# Shaping a minibinder against a helix and loop of catechol 2,3-dioxygenase

The surface covered by this binder is a helix and the extended loop that follows it on catechol 2,3-dioxygenase from Gammaproteobacteria. The patch is largely nonpolar, with a glutamate on the helix and exposed backbone along the loop.

Target sequence: MSVHFRVTKVEHVGIRVSDPEESVRFYQLLGFKEVVHLPDHQACELTNADGITVNLIFNGEAHNPKIYNPLQDAQPKRPGITHIAFVIDSMPQFLEFCASNNIAITEGPIRIGERRVACFIRDPDGVVLEFNALNTQ

Starting minibinder, 66 residues: SKRERFIVLRLGASVTEDDIRKLAERIAEEADKKNENVYIFIKTGNPDLEQVLVFIAEKGIRLHPF

Here is the predicted structure of the unmutated complex.
């Protein structure tokens, strides 16, 4: 028997940020554009050309220095969301983008099996972002 | 199109951009023999040269400190 509803896609990923202007600029560099601004909720929605949506929530408190990220920083390794992984069309162009924008590469590029190469950066609040170029041949 | 090879290196505090260029030249000779493009991400202990991307492709060798 089929279910009465189904999940069809991820609508967005929510990210709490401490400096809205800095974070909006950062995700704009990644190709996202602000499409909704919600001043009453201190948030905005950024969407890219492929329909991927990030909701930035502006009420994050800055702490010294970055958020404690469960993927790369945590001991003990607590359950929870660790990072966001995107697919990109070119690892060499992504690496050049990082260099040109002074975005530190925190891990990789590293080949994971035969299928993909992964590279990791952090957003301004230390959120881990993974970028994957898939082997299409 | 050519095969792509990705390399990660960690180098010491005394390394200079010239050291990296000389290393890249040696790797480029191997890459040419294998008909490969090579992309090298280098972390160094040199505070003035913490990260360098090296692109070895048909247009030659390019270095991007950042």
């Amino acid at each position: 028997m089929s279910v009465h509803f189904r999940v069809t896609k991820v609508e967005h990923v929510g990210i709490r940020v401490s400096d809205p202007e800095e974070s909006v600029r950062f995700y704009q560099l990644l190709g996202f554009k602000e499409v909704v601004h919600l001043p009453d909720h201190q948030a905005c929605e950024l969407t890219n050309a492929d329909g991927i949506t990030v909701n930035l929530i502006f009420n994050g408190e800055a702490h010294n220095p970055k958020i404690y990220n469960p993927l790369q920083d945590a001991q003990p390794k607590r359950p929870g969301i660790t990072h966001i992984a995107f697919v990109i069309d070119s690892m060499p162009q992504f690496l050049e983008f990082c260099a040109s924008n002074n975005i530190a590469i925190t891990e990789g590029p590293i080949r994971i099996g035969e299928r993909r190469v992964a590279c990791f950066i952090r957003d301004p609040d230390g959120v881990v972002l993974e970028f994957n170029a898939l082997n299409t041949q | 199109s050519k095969r792509e090879r990705f390399i990660v290196l960690r180098l010491g505090a005394s390394v200079t951009e010239d050291d990296i260029r000389k290393l890249a030249e040696r790797i480029a000779e191997e890459a040419d023999k294998k008909n490969e493009n090579v992309y090298i991400f280098i972390k160094t202990g040199n505070p003035d040269l913490e990260q360098v991307l090296v692109f070895i492709a048909e247009k030659g060798i390019r270095l991007h400190p950042f």

All structures here are computed, as is every gain or loss in binding, and none has been checked by experiment.

The binder lays its strands across the patch. Its F6 nestles among target M91, P92, L95, P109 and V117. Binder V8, F41 and Q51 face the target's loop, while Y39, L53, F55, R62 and H64 follow the helix, and F66 sits where helix turns into loop. Mutations are always in the binder, and residues numbered above 66 always belong to the target. Each candidate is made from the running best and compared with it.

## F41Y/F66G

The first candidate, F41Y/F66G, is predicted to bind worse than the start. Tyrosine adds a hydroxyl to a ring lying against target I105 and P109, while glycine removes the side chain covering C98, A99, I103 and I105. Either could be costly, but the candidate has no reliable placement to tell us which. The start remains the running best.

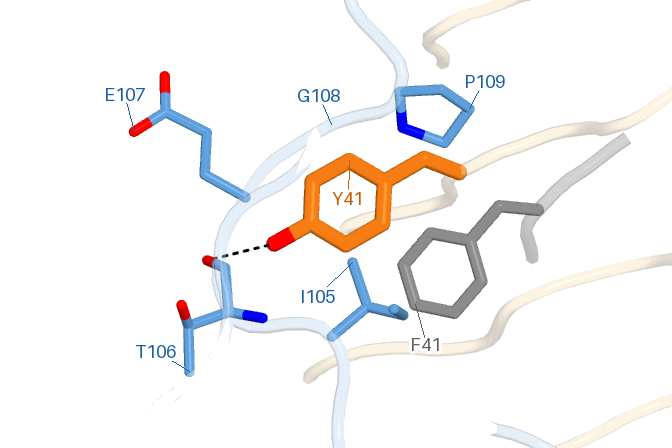
F41Y beside target I105 to P109, with the old side chain in gray, the new one in orange and target residues in blue. Each close-up shows one of several predicted models, with close polar atoms joined by dashes; only those that persist from model to model count as bonds in the text.

## F6V/Q51F

F6V/Q51F is predicted to diminish binding sharply and is dropped. Valine is probably too short to fill the nonpolar site around F6, and phenylalanine cannot reproduce the hydrogen bond from binder Q51 to the backbone of target I105. Both are inferences from the old contacts, since the new complex is uncertain.

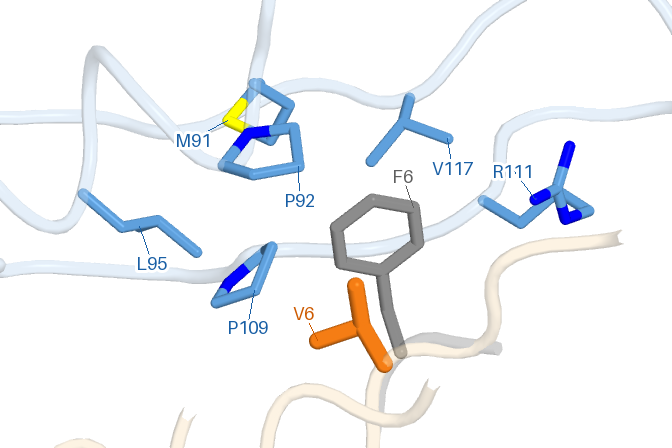
F6V laid onto the earlier design's pose, among target M91, P92, L95, P109 and V117.

## F41H

With F41H alone, the modelled interface improves greatly. Histidine stays against target I105, gives up P109 and forms a hydrogen bond to the backbone of G108. A smaller ring with a polar nitrogen plausibly fits this exposed loop more comfortably. Elsewhere, binder E4 now reaches target P92, V8 reaches G108 and Y39 reaches L95, although F66 leaves I105. This candidate becomes the running best.

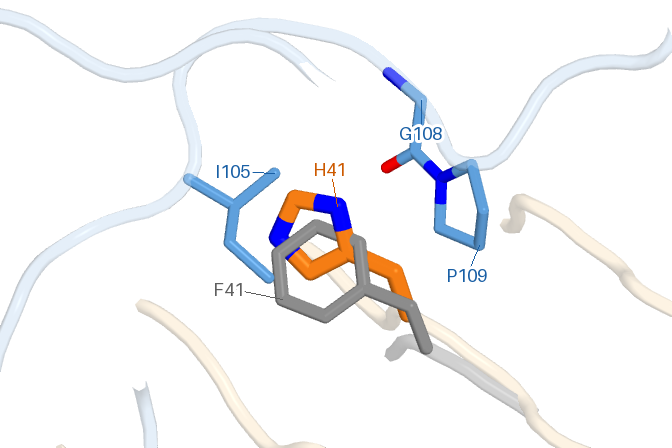
F41H with target I105, G108 and P109.

## F66H

The F66H candidate is expected to be a much weaker binder and is not kept. In the running best, F66 rests on target N102, I103 and A104. Histidine may bring polarity there without finding a partner, though the model cannot place this variant with confidence.

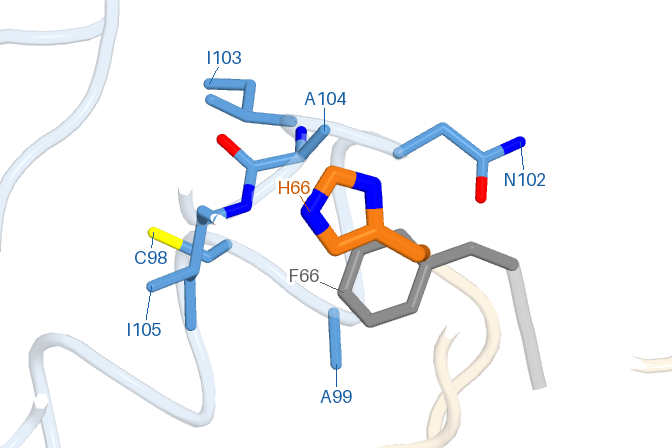
F66H superimposed on the earlier design's pose, near target C98, A99 and N102 to I105.

## K43L/R62F

By the model, K43L/R62F is far less likely to bind. Binder K43 donates a hydrogen bond to the backbone of target T106, and R62 forms a salt bridge with E96. No dependable structure emerges, but neither nonpolar replacement could make those interactions. Both original residues stay.

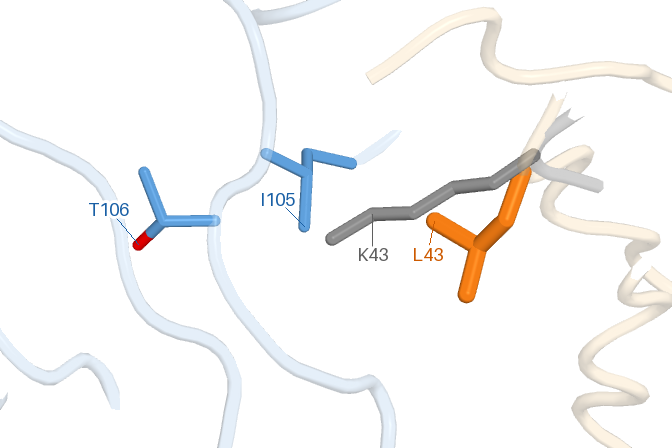
K43L laid onto the earlier design's pose, beside target I105 and T106.

## L53F

L53F is predicted to bind much worse, so leucine is retained. Binder L53 lies between target A99 on the helix and I105 on the loop. A larger, rigid ring may hold the two surfaces apart, although its actual position is unresolved.

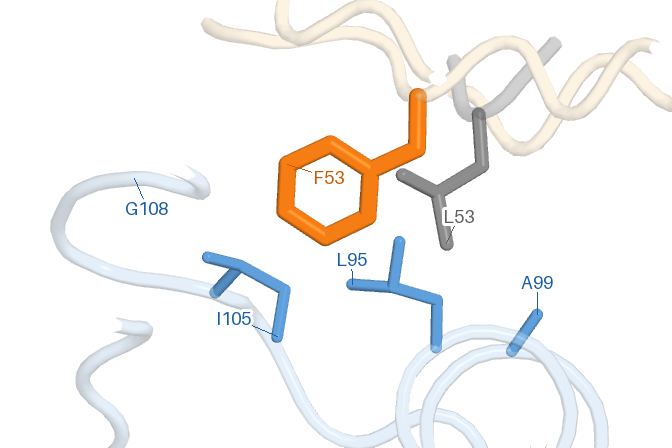
L53F with target L95, A99, I105 and G108.

## F6V/L53F

Combining F6V with L53F is also predicted to diminish binding greatly. The pair removes bulk beside target M91 and P109 and adds it near A99 and I105, leaving no convincing bound arrangement. L53F already does badly alone, so this discarded candidate says little about F6V.

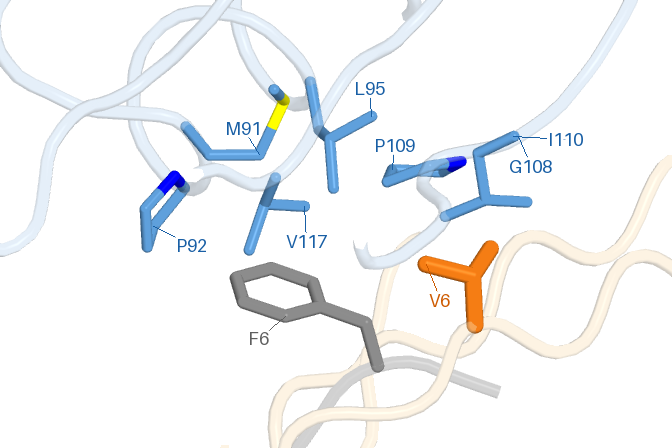
F6V near target M91, P92, L95, P109 and V117.

## F6Y/F55W

The modelled interface deteriorates severely with F6Y/F55W, and neither mutation is carried forward. Tyrosine brings a hydroxyl into the nonpolar surroundings of F6, while tryptophan enlarges a ring lying on target L95, E96 and A99. The new geometry is uncertain, but aromatic character alone seems insufficient at one or both positions.

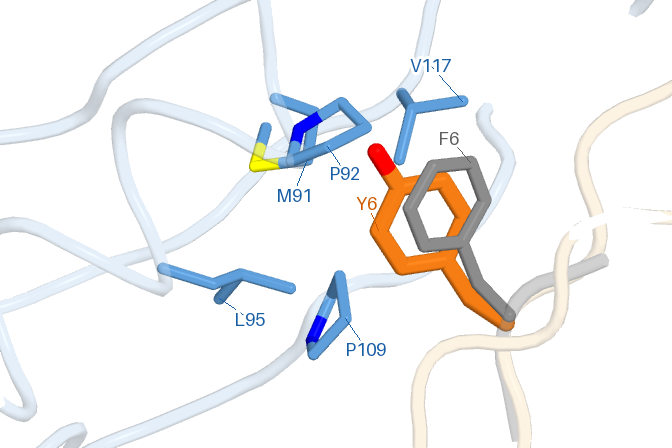
F6Y superimposed on the earlier design's pose, among target M91, P92, L95, P109 and V117.

## A57D/F66L

A57D/F66L is predicted to boost binding and becomes the running best. The contacts do not explain why. Binder A57 has no consistent partner, and aspartate puts a negative charge near target E96, which would ordinarily be unfavorable. Where F66 rests on N102, I103 and A104, leucine only grazes C98, A99, N102, I103 and I105. Neither mutation can be credited separately.

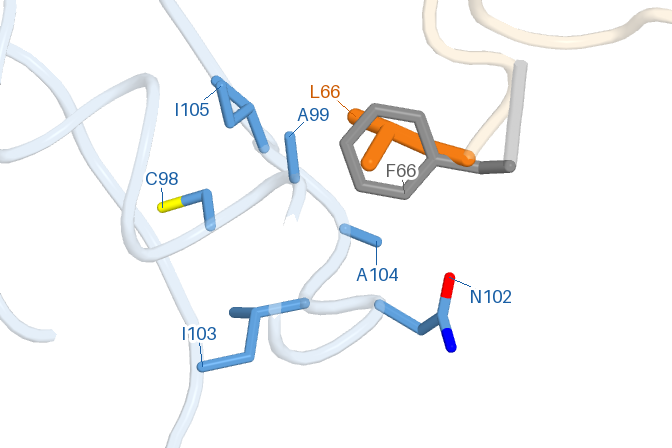
F66L beside target C98, A99 and N102 to I105.

## Y39I/H41M

Y39I/H41M is expected to be a weaker binder and is set aside. Isoleucine preserves the contacts of binder Y39 with target P92 and L95. Methionine touches I105 and P109 but forfeits histidine's hydrogen bond to G108. Binder V8 also leaves G108, and L53 leaves A99, so a long, flexible side chain at 41 may seat the strands less well, though Y39I could contribute.

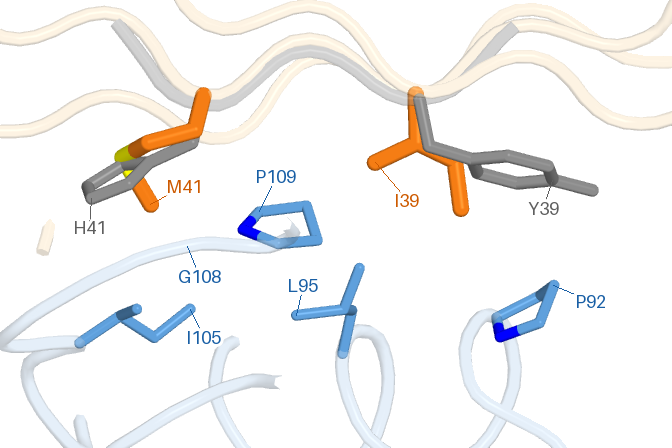
H41M and Y39I with target P92, L95, I105, G108 and P109.

## F55L

F55L makes the design far less likely to bind, by the model. The phenylalanine spans target L95, E96 and A99, whereas leucine reaches only E96, and neighboring binder L53 loses A99 too. The broad ring appears necessary to cover successive turns of the helix, and it stays.

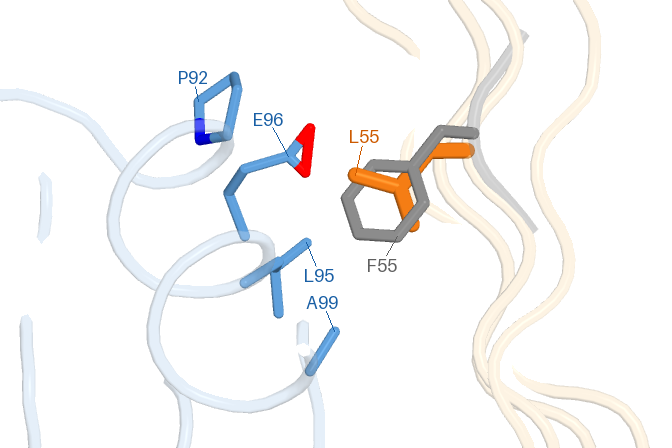
F55L against target P92, L95, E96 and A99.

## V8S/H41V

V8S/H41V is predicted to bind better, and both mutations join the running best. Serine only brushes target G108 and P109, where V8 makes firmer contact. Valine at 41 gives up the hydrogen bond to G108 and lies against I105 and P109.

Around them, binder K43 gains a hydrogen bond to the I105 backbone, Q51 reaches A104 and F6 reaches N135, while Y39 leaves L95 and L53 leaves I105. The smaller side chains together may let the binder settle toward the loop. The histidine's hydrogen bond is evidently dispensable in this setting.

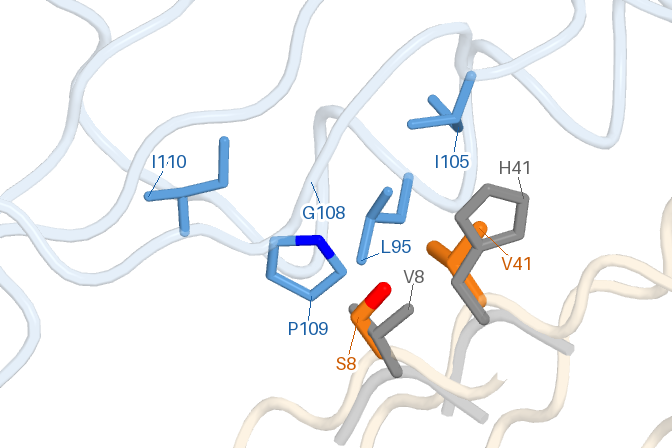
H41V and V8S with target L95, I105, G108, P109 and I110.

## F6V/Q51W

A much weaker binder is expected from F6V/Q51W, which is dropped. Binder Q51 fits against target A104 and I105 while bonding to the I105 backbone, a role that bulky tryptophan is unlikely to fill. With the F6 ring also gone and no trustworthy placement, the loss cannot be apportioned.

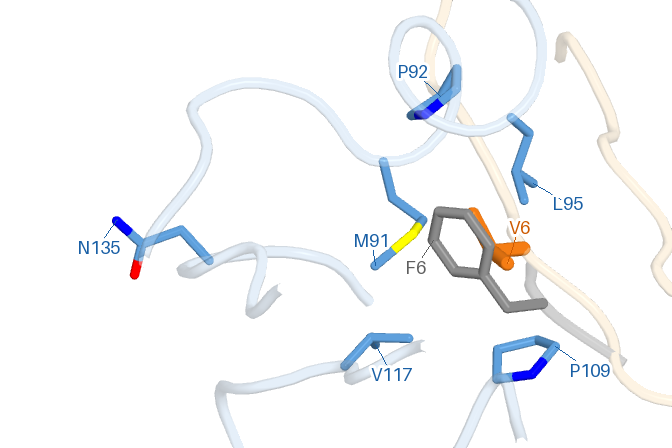
F6V among target M91, P92, L95, P109, V117 and N135.

## Y39I/H64D

Y39I/H64D is predicted to bind far worse and is not kept. Locally little changes: isoleucine holds target P92 and adds L95, and aspartate still touches A99. Elsewhere, binder Q51 gains a bond to the I103 backbone, L53 regains I105 and D57 moves away from E96, but F6 loses N135 and K43 loses its bond to T106. Another negative charge facing the helix that carries E96 may be unfavorable, though the pair does not isolate that effect.

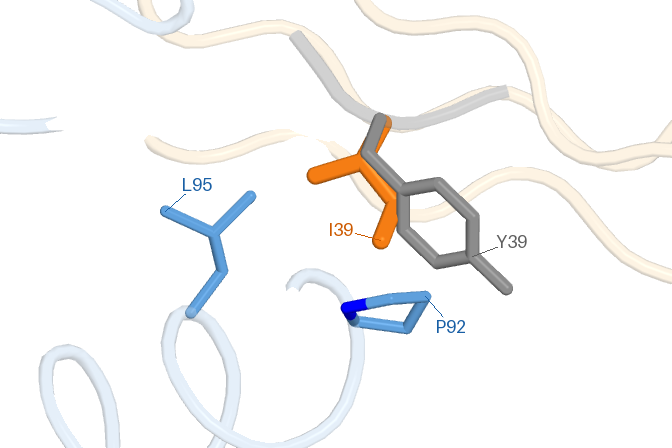
Y39I beside target P92 and L95.

## H64K

H64K leaves predicted binding about the same. Lysine lies against target A99 just as histidine does, presumably through its hydrocarbon stem, which suggests that this contact needs no ring. The running best keeps H64.

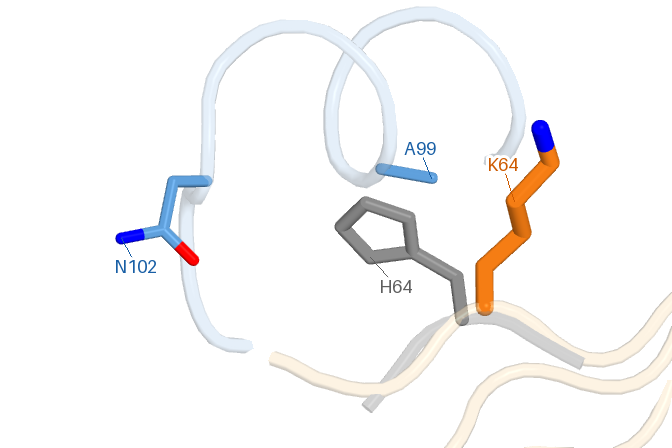
H64K with target A99 and N102.

## F6V/D57Q

With F6V/D57Q, the modelled interface deteriorates greatly. Valine still meets target M91, P92 and P109 but falls short of L95, V117 and N135. Glutamine removes the like charge near E96 and scarcely contacts that residue. Since relieving repulsion should do little harm, the underfilled site at binder position 6 is the likelier cause. Neither mutation is kept.

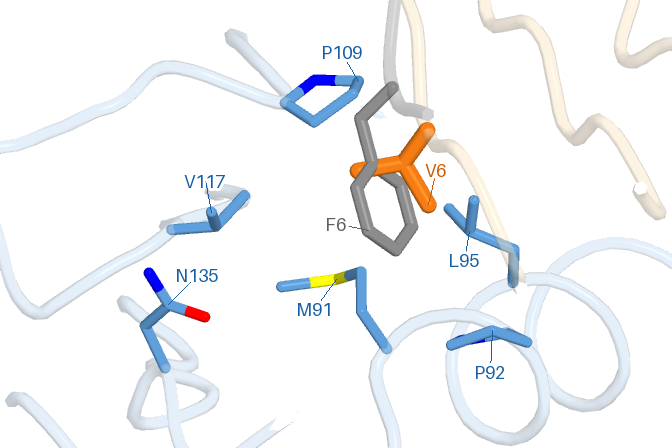
F6V with target M91, P92, L95, P109, V117 and N135.

## Q51Y/P65Q

Q51Y/P65Q is less likely to bind, by the model, and is set aside. Tyrosine keeps target A104 but loses both the packing and the backbone hydrogen bond at I105. Binder position 65 has no lasting target contact before or after. Binder Y39 regains L95 and H64 forms a hydrogen bond to N102, apparently too little to compensate.

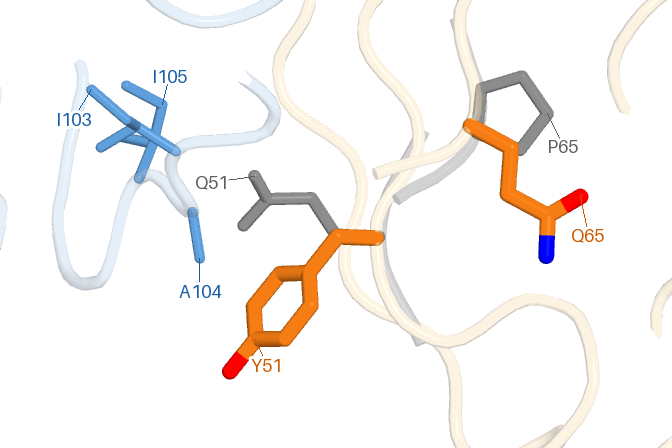
Q51Y and P65Q with target I103, A104 and I105.

## S8W/Y39V

S8W/Y39V is predicted to diminish binding steeply, leaving the running best unchanged. Tryptophan reaches target E107 and G108, and valine touches P92 and L95. However, binder F6 loses N135 and Q51 loses A104, both contacts that arrived with V8S/H41V. Bulk at position 8 may disturb the fit along the loop, and losing the Y39 ring may also matter.

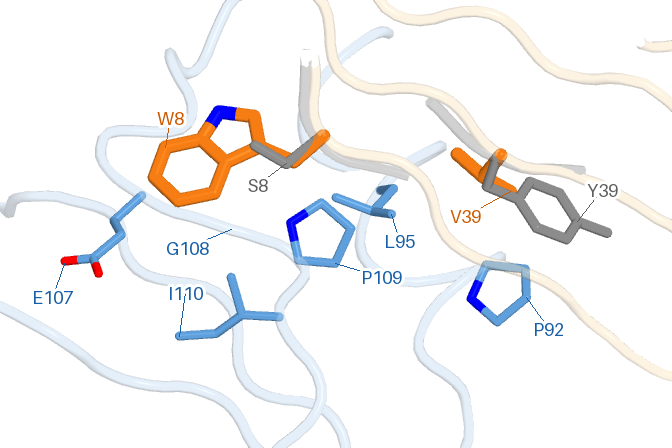
S8W and Y39V with target P92, L95 and E107 to I110.

## F6I/Y39I

F6I/Y39I is expected to be a far weaker binder and is dropped. Isoleucine at 6 keeps target M91, P92, L95 and P109 but misses V117 and N135, while I39 touches P92 and L95. Binder S8 gains a hydrogen bond to the P109 backbone and V41 reaches L95, but K43 loses its bond to T106. Branched aliphatic side chains seem a poor substitute for one or both rings.

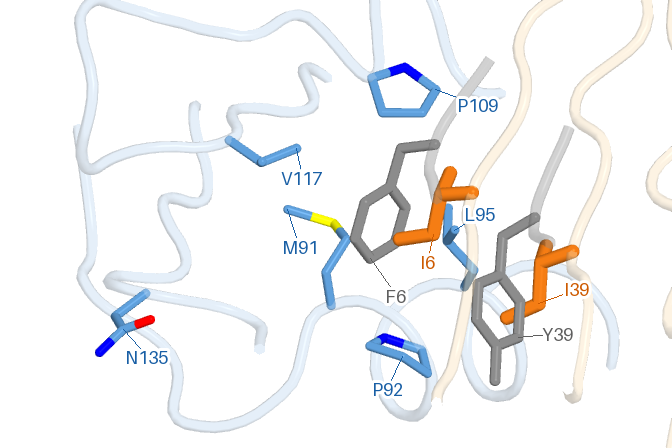
F6I and Y39I among target M91, P92, L95, P109, V117 and N135.

## The final design: V8S/F41V/A57D/F66L

The best design overall is the candidate produced by V8S/H41V, which also inherits A57D/F66L. It is predicted to bind far better than the start, and its interface is modelled with confidence.

Final sequence: SKRERFISLRLGASVTEDDIRKLAERIAEEADKKNENVYIVIKTGNPDLEQVLVFIDEKGIRLHPL

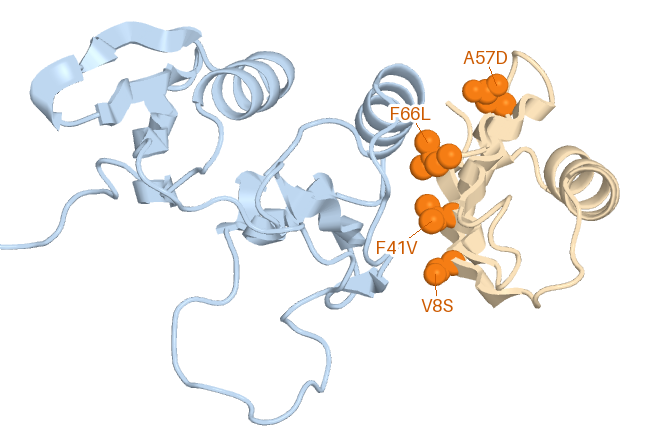
The final complex, with the target in pale blue, the binder in pale orange and side chains that differ from the start as orange spheres.

## What this target wants from a binder

The predictions favor phenylalanine at binder position 6, reaching between the target's helix and P109 toward V117, and at 55, across L95, E96 and A99. The evidence for F55 is direct, whereas F6 is only changed in pairs, all of which fare much worse. Along the helix, the favored design also keeps Y39 on P92, L53 on A99 and R62 paired with E96. Position 64 accepts histidine or lysine, and 66 appears to prefer a nonpolar side chain.

Along the target's loop, the predictions favor compact residues at binder positions 8 and 41, with K43 and Q51 supplying hydrogen bonds to the backbone around I105 and T106. They disfavor phenylalanine at 53, leucine at 55 and histidine at 66. On the less direct evidence of paired mutations, they also argue against aromatics at 51, tryptophan at 8, branched aliphatics at 6 or 39, aspartate at 64, and nonpolar replacements for K43 and R62.